The surface this binder covers on uracil-DNA glycosylase from Emiliania huxleyi is made mostly of loops. Prolines, alanines and a leucine offer small nonpolar patches among serines and charged side chains.

Target sequence: MESDQLQRLRTALSAERASADVLPRPEETFAAFEACAFDDVRVVILGQDPYPTPGHAMGLAFSVRPGVPPPGSLRNIYQELESDVGVPPAPHGCLRAWAEQGVFLLNSVLTVRAAEAASHSSLGWEALTDAAIRALSERRTGLVFLLWGKAAQAKARLVDETSHSVLCAPHPSPLSARRGFFGCRHFSRANDHLLARGAPPIEWTLP

The starting minibinder, 72 residues long: SLEGLTPEEREQFLFHRRFERIFANGGSFDSMTPEEQERYRRLRLLEYESFPEDFRDRLADYDDDDDDDFDR

Here is the predicted structure of the unmutated complex.
Amino acid sequence: MESDQLQRLRTALSAERASADVLPRPEETFAAFEACAFDDVRVVILGQDPYPTPGHAMGLAFSVRPGVPPPGSLRNIYQELESDVGVPPAPHGCLRAWAEQGVFLLNSVLTVRAAEAASHSSLGWEALTDAAIRALSERRTGLVFLLWGKAAQAKARLVDETSHSVLCAPHPSPLSARRGFFGCRHFSRANDHLLARGAPPIEWTLP
Amino acid sequence: SLEGLTPEEREQFLFHRRFERIFANGGSFDSMTPEEQERYRRLRLLEYESFPEDFRDRLADYDDDDDDDFDR
């Protein structure tokens, strides 16, 4: 994106940090990018914004710190993972092992005020994160995008579906998972697409 | 059928459906009314809570066709 957009974002974020408790920690804001380099990305999973409960968000979509019980959406992800590929639910909610294998766990908005979900939705983050999605679509091939829920599915317009696989399902929230997230088989299907293109599968087991 | 849900659980479920439609139609958090924004924030906090197993089971039988009647 343009440098003026980045500067406006930096200025707004600095002001927010000066006046509010902003999550995740400043050093974790770009954790998804740090855990999964551009050339290493194989699967993209999109979230909306960080968990607003202090101590939970770690900069990876859907992931919570070790020691935090998995939230409802993540518990449903684990349920589908078990039914799809036989992986038992982990006793923790940390998804770093996926990120280290090339699962890009990207929130569209990278910060939030504590206790105020969606509070940074207008801060300008989507210009940056949309640019990341476009760059992956334009410069890579053979990626698999898992788009859960309508907000994530709206980002499909940024993805060249002739070069990449796009898999859609309802959101894993307890309010929608039984409408088709359960049974979507996205974990085995992602590996089918990777294998069809000569890439190694993701080991979905969490240590 | 939303039979057996408390009034609060029914409201949460139906607002979740409304927000999914907003996003499907190209809307965003900023395009929501202030009441919708407050409800959305409450629902996002609920994603961090465990729901009772019987609540999830009752939602499994919900017919999408009933959806049109709710929004009227």

All structures and outcomes here are computed predictions, not measurements, and real binding may differ. Each design is compared with the baseline, the best design up to that point. The first baseline is the starting binder, which cannot be placed on the target with confidence.

## Design 1: R56W

How would you describe the impact of R56W on predicted binding? Negligible, most likely. The tryptophan, in binder helix 3, lies against target P174, L175 and R178 and hydrogen-bonds to R178 through its backbone. The original arginine has no reliable placement to compare. A large ring suits a proline and leucine patch, but these contacts bring no clear gain, and the edit is not kept.

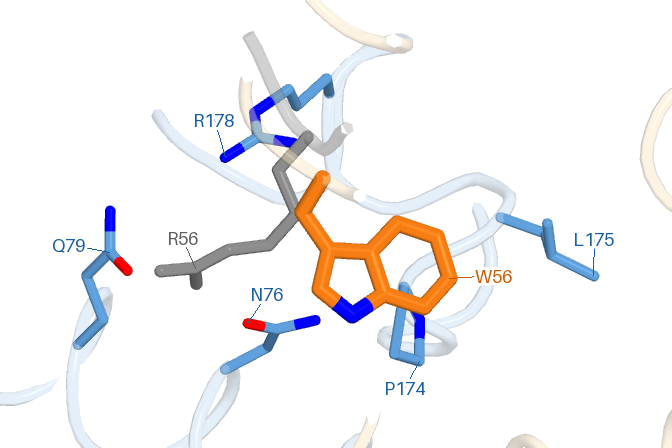
R56W near target P174, L175 and R178, with the old side chain gray, the new one orange and target residues blue. Here and below, any dashes link polar atoms that lie close in one sampled model; the text counts only contacts that most of the models share.

## Design 2: R41K

Good or bad for predicted binding: R41K? Good, by a wide margin. The binder now has a defined position, with the lysine in helix 2 resting against target A117. Lysine keeps the positive charge with a smaller end group, which may fit more easily beside this loop, though one modest contact hardly explains so large a gain. R41K enters the baseline.

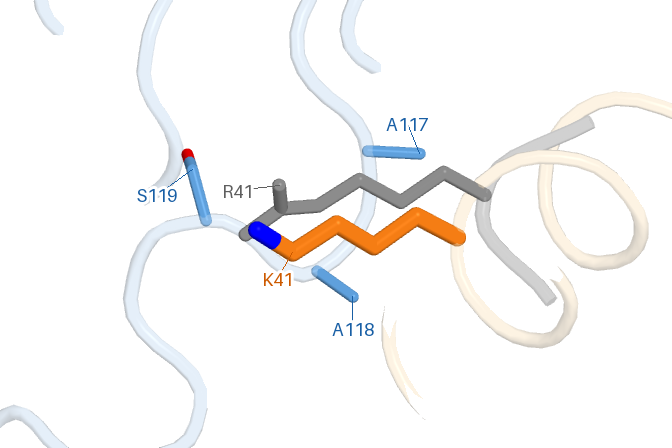
R41K beside target A117, A118 and S119.

## Design 3: E20D/R56I

Does E20D/R56I weaken binding? Yes, it is predicted to, severely. In the baseline, E20 in binder helix 1 lies against target K150 and hydrogen-bonds to its backbone, while binder R56 hydrogen-bonds to target N76 and Q79 and touches R178. The variant cannot be placed reliably. Aspartate may be too short to reach, and isoleucine's side chain cannot hydrogen-bond, so either edit could be responsible. Both are dropped.

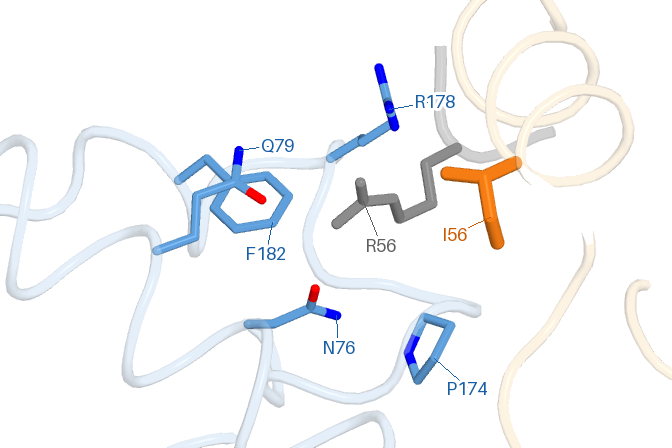
R56I near target N76, Q79 and R178.

## Design 4: F51P

Judge the F51P variant: does predicted binding to the target drop? Yes, it drops sharply. F51, in a binder loop, rests its ring on target P174 and L175, whereas proline makes no lasting contact. Binder E47 picks up a contact with target S173, but the lost nonpolar packing probably outweighs it. The baseline keeps F51.

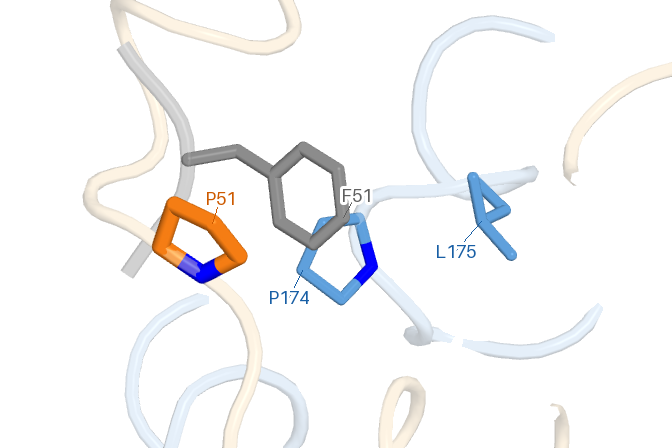
F51P beside target P174 and L175.

## Design 5: R17I/E47Y

Does R17I/E47Y make this binder stickier to the target? No, it is modelled as far less sticky. R17 in binder helix 1 sits near target R179, so removing its like charge looks helpful. E47 in binder helix 2 touches target S73 and makes backbone-to-backbone hydrogen bonds with target G72 and S73. With both edits, no dependable pose emerges. A bulky tyrosine might disturb that close approach, but the two effects cannot be separated, and neither edit stays.

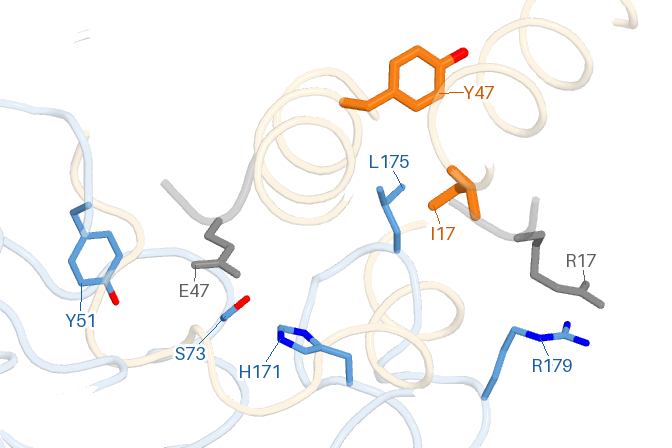
R17I/E47Y laid onto the baseline's pose, near target Y51, S73, L175 and R179.

## Design 6: F23W/D30E

Where does the F23W/D30E variant land relative to the baseline? Far below it, in the prediction. Tryptophan in binder helix 1 covers target K150 and A151 as phenylalanine does, and the loop glutamate retains aspartate's hydrogen bond to target S122. Elsewhere, binder H16 gains contact with target S176, while binder D57 loses its salt bridge to target R178. The larger side chains may nudge the binder, but their own contacts do not explain the fall. Both edits are discarded.

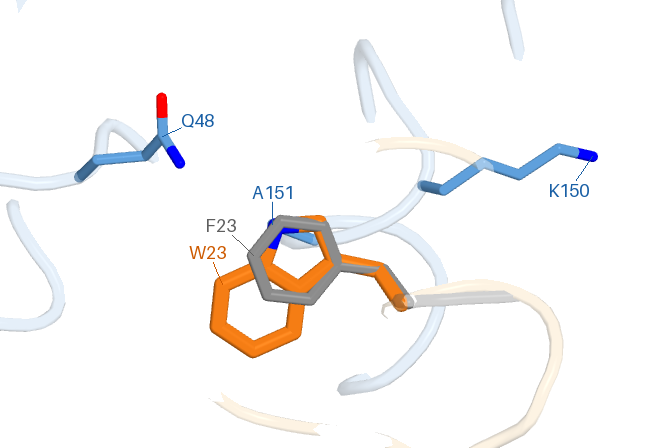
F23W near target Q48, K150 and A151.

## Design 7: A24G

What impact is A24G expected to have on binding? Strongly negative, most likely. A24 in binder helix 1 touches target K150, and with glycine there the binder's placement becomes uncertain. Glycine removes the methyl group and makes the backbone more flexible, so it may cost both packing and helix stability. Alanine stays.

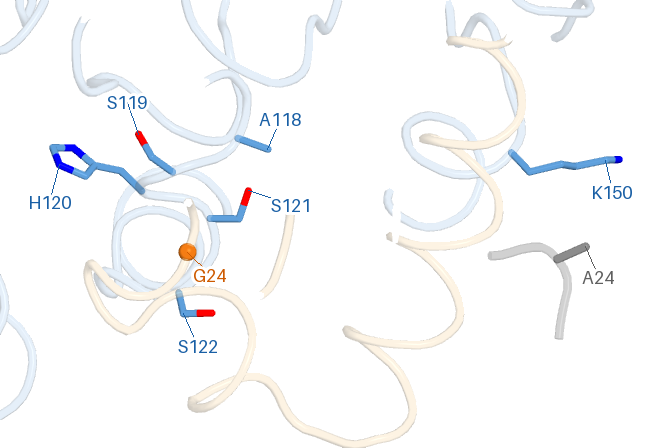
A24G laid onto the baseline's pose, near target S121, S122 and K150.

## Design 8: F13Y/L45Q

Is F13Y/L45Q good or bad for predicted binding? Good. In binder helix 1, F13 leans on target R179, and tyrosine makes a hydrogen bond to it instead. In helix 2, L45 contacts target P52 and A117. Glutamine gives up P52 but stays against A117 and hydrogen-bonds to its backbone. Binder R17, R44 and E47 also gain contacts with target R179, A118 and S173, respectively.

Each edit supplies a polar group where the target offers a partner, which plausibly helps, though neither can be credited alone from this comparison. Both join R41K in the baseline.

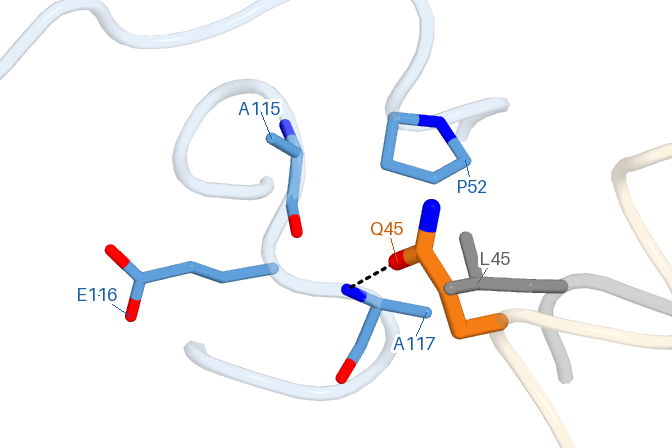
L45Q near target P52, A115, E116 and A117.

## Design 9: F51P

On this baseline, does F51P weaken predicted binding? Yes, it does. Phenylalanine in the binder loop reaches target P174 and L175, while proline holds only P174. Binder F55 also loses its contact with target P174. Thinner coverage of this nonpolar patch is again the likely cost, and the edit is left out.

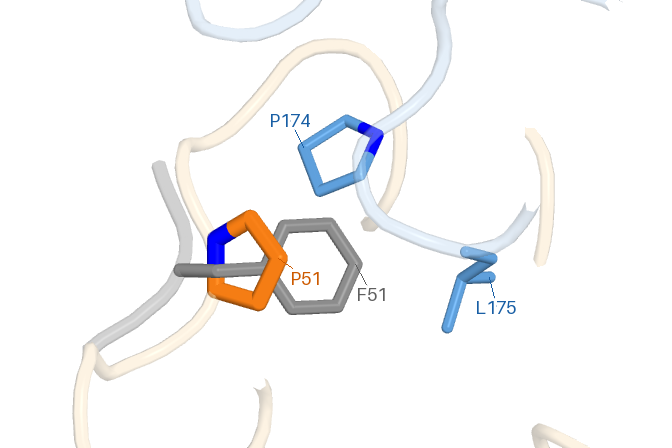
F51P with target P174 and L175.

## Design 10: F23I/R56K

Judge the F23I/R56K variant: is binding expected to drop? Yes, steeply. Binder F23 lies across target K150 and A151, and binder R56 hydrogen-bonds to target N76 and Q79 while touching F182. The variant has no trustworthy placement. Branched isoleucine may be a poor substitute for a flat ring, and lysine keeps arginine's charge without its spread of hydrogen-bond donors. Either could matter, and the baseline is unchanged.

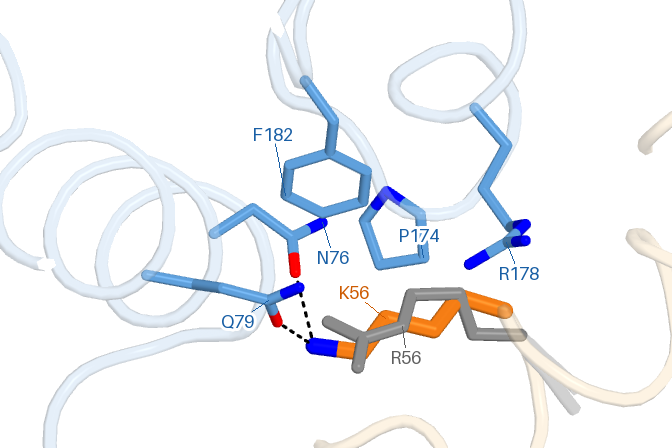
R56K near target N76, Q79 and F182.

## Design 11: Q45A

Does Q45A make the binder stickier? No, it is predicted to be less sticky. Q45 in binder helix 2 sits against target A117 and hydrogen-bonds to its backbone, whereas alanine only grazes that residue. A new salt bridge between binder D64 and target R179 does not make up the difference. This single edit suggests that glutamine's reach and amide group are useful, so Q45 remains.

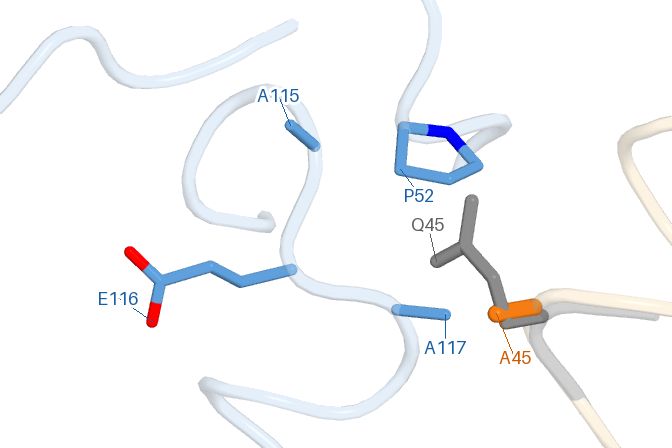
Q45A beside target P52, A115, E116 and A117.

## Design 12: K41I/Y48H

Where is K41I/Y48H predicted to land relative to the baseline? Far below it. Both edits are in binder helix 2. Y48 hydrogen-bonds to the backbone and side chain of target D49 and nestles against D49, Y51, P52 and A117. The shorter histidine keeps only the Y51 and P52 contacts. Binder K41 touches target A118, while isoleucine touches A117.

Binder R44 also loses target A118, and binder Q45 moves its hydrogen bond from the backbone of target A117 to that of A115. Losing tyrosine's hydrogen bonds is a plausible cause, but K41I may contribute. Neither edit is kept.

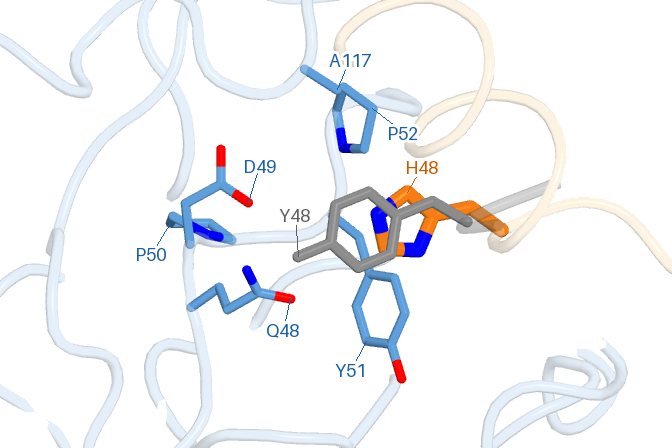
Y48H among target D49, Y51, P52 and A117.

## Design 13: L46F/R56Q

How would you describe the impact of L46F/R56Q on modelled binding? Positive, most likely. L46 in binder helix 2 has no consistent contact, but phenylalanine reaches target L175. In helix 3, glutamine retains arginine's hydrogen bond to target N76 and its contact with F182, loses the bond to Q79 and adds packing against P174. Binder R17, L43 and E47 lose packing contacts with target R179, L175 and S173, respectively.

Both new side chains meet the target's nonpolar patch, which may explain the gain, although their shares are unknown. Both are carried into the baseline.

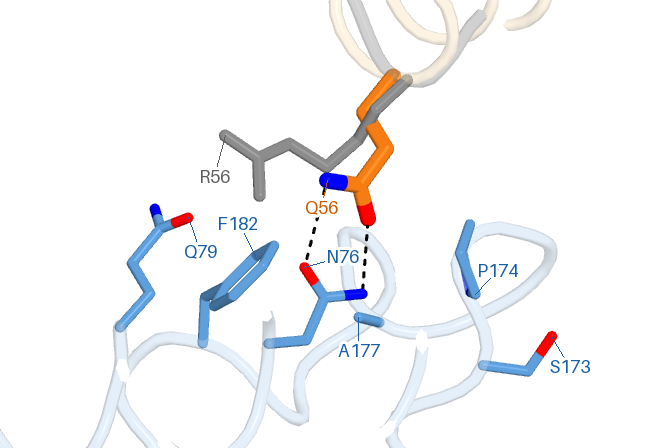
R56Q near target N76, Q79, P174 and F182.

## Design 14: Q56M

Good or bad for computed binding: Q56M? Very bad. Binder Q56 hydrogen-bonds to target N76 and touches P174 and F182, while methionine finds no stable contact. The binder shifts, and its Y13 loses the hydrogen bond to target R179. Methionine is similar in size but lacks the amide, suggesting that the polar link helps hold this pose. Q56 stays.

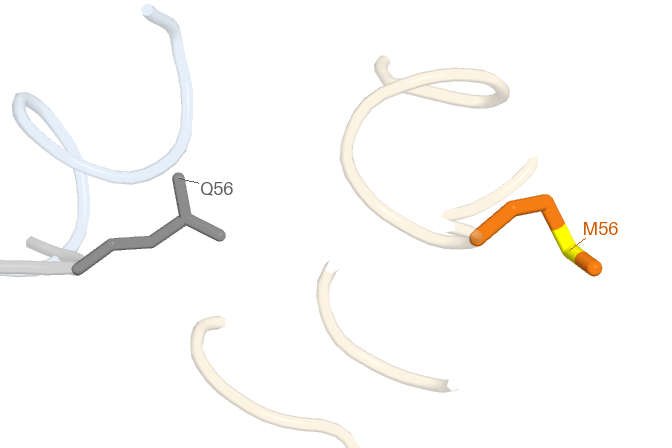
Q56M, with the old binder laid onto the new pose and no target residue near enough to draw.

## Design 15: F51P/D67R

Does F51P/D67R weaken binding? No, predicted binding looks unaffected. In this baseline, binder F51 touches only target P174, and proline does the same. In another binder loop, D67 has no persistent contact, whereas arginine hydrogen-bonds to the backbone of target R178 and lies against R179. Proline may cost less now that binder F46 covers target L175, or the arginine may offset a loss. With no clear gain, neither edit is adopted.

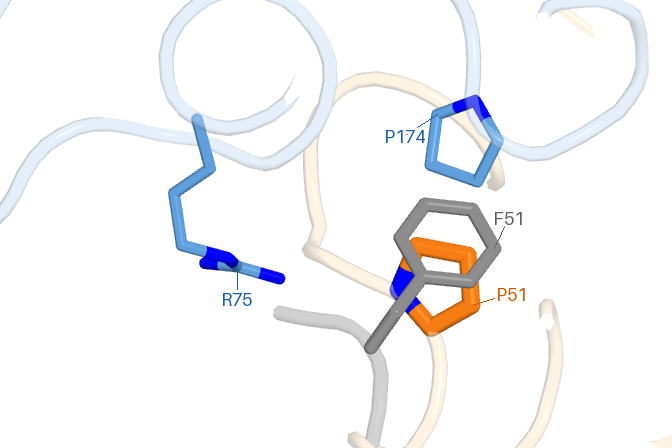
F51P near target R75 and P174.

## Design 16: F23Y/Q56M

Judge the F23Y/Q56M variant: does modelled binding drop? Yes, it drops a long way. The baseline sets binder F23 against target K150 and A151, and binder Q56 against target N76, P174 and F182. The variant cannot be positioned with confidence. Q56M is damaging alone and could account for this, leaving the effect of tyrosine's added hydroxyl unknown. Both edits are set aside.

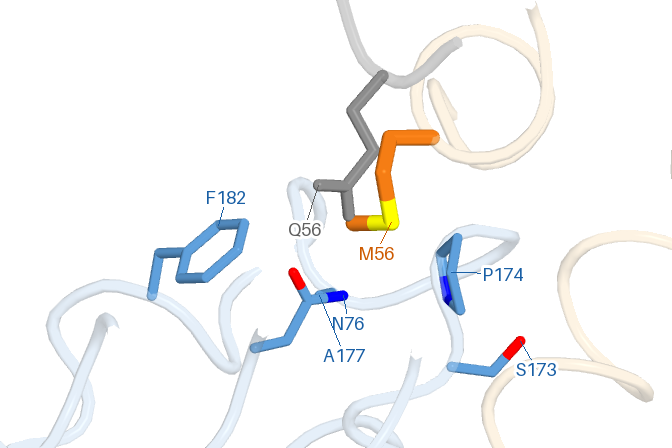
Q56M laid onto the baseline's pose, near target N76, P174 and F182.

## What this target wants

The best design overall is design 13, which carries F13Y/R41K/L45Q/L46F/R56Q. It is predicted to bind far better than the start, with a confidently modelled interface.

Its sequence: SLEGLTPEEREQYLFHRRFERIFANGGSFDSMTPEEQERYKRLRQFEYESFPEDFQDRLADYDDDDDDDFDR

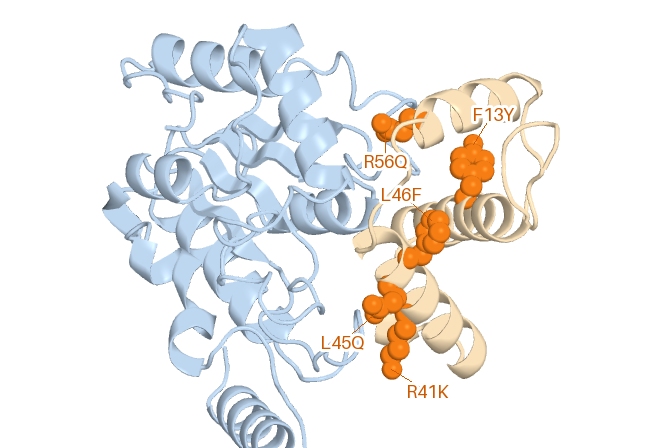
The whole final complex, with the target pale blue, the binder pale orange and side chains that differ from the start as orange spheres.

The predictions favor polar side chains long enough to reach specific partners. Binder Y48 hydrogen-bonds to target D49, Q45 to the backbone of target A117, Q56 to target N76, Y13 to target R179, and E20 to the backbone of target K150. Single edits support the two glutamines, while evidence for the others comes from paired edits. At binder position 41, lysine is strongly favored over arginine, for reasons the contacts leave unclear.

They also favor nonpolar cover on two patches: binder F46, F51, F55 and L59 over target P174 and L175, and binder F23 and A24 at target K150, with F23 also reaching A151. Salt bridges from binder R44 to target D49 and from binder D63 to target R179 add to the modelled interface, though no edit tests them.

The predictions argue against glycine at binder position 24, alanine at 45 and methionine at 56, and against proline at 51 wherever it strips packing from the target. Even conservative replacements at 20, 23, 30 and 48 deserve caution, since every pair containing one fares much worse. Keeping a side chain's charge or general class is no guarantee on this surface, where length, shape and hydrogen-bonding groups all appear to matter.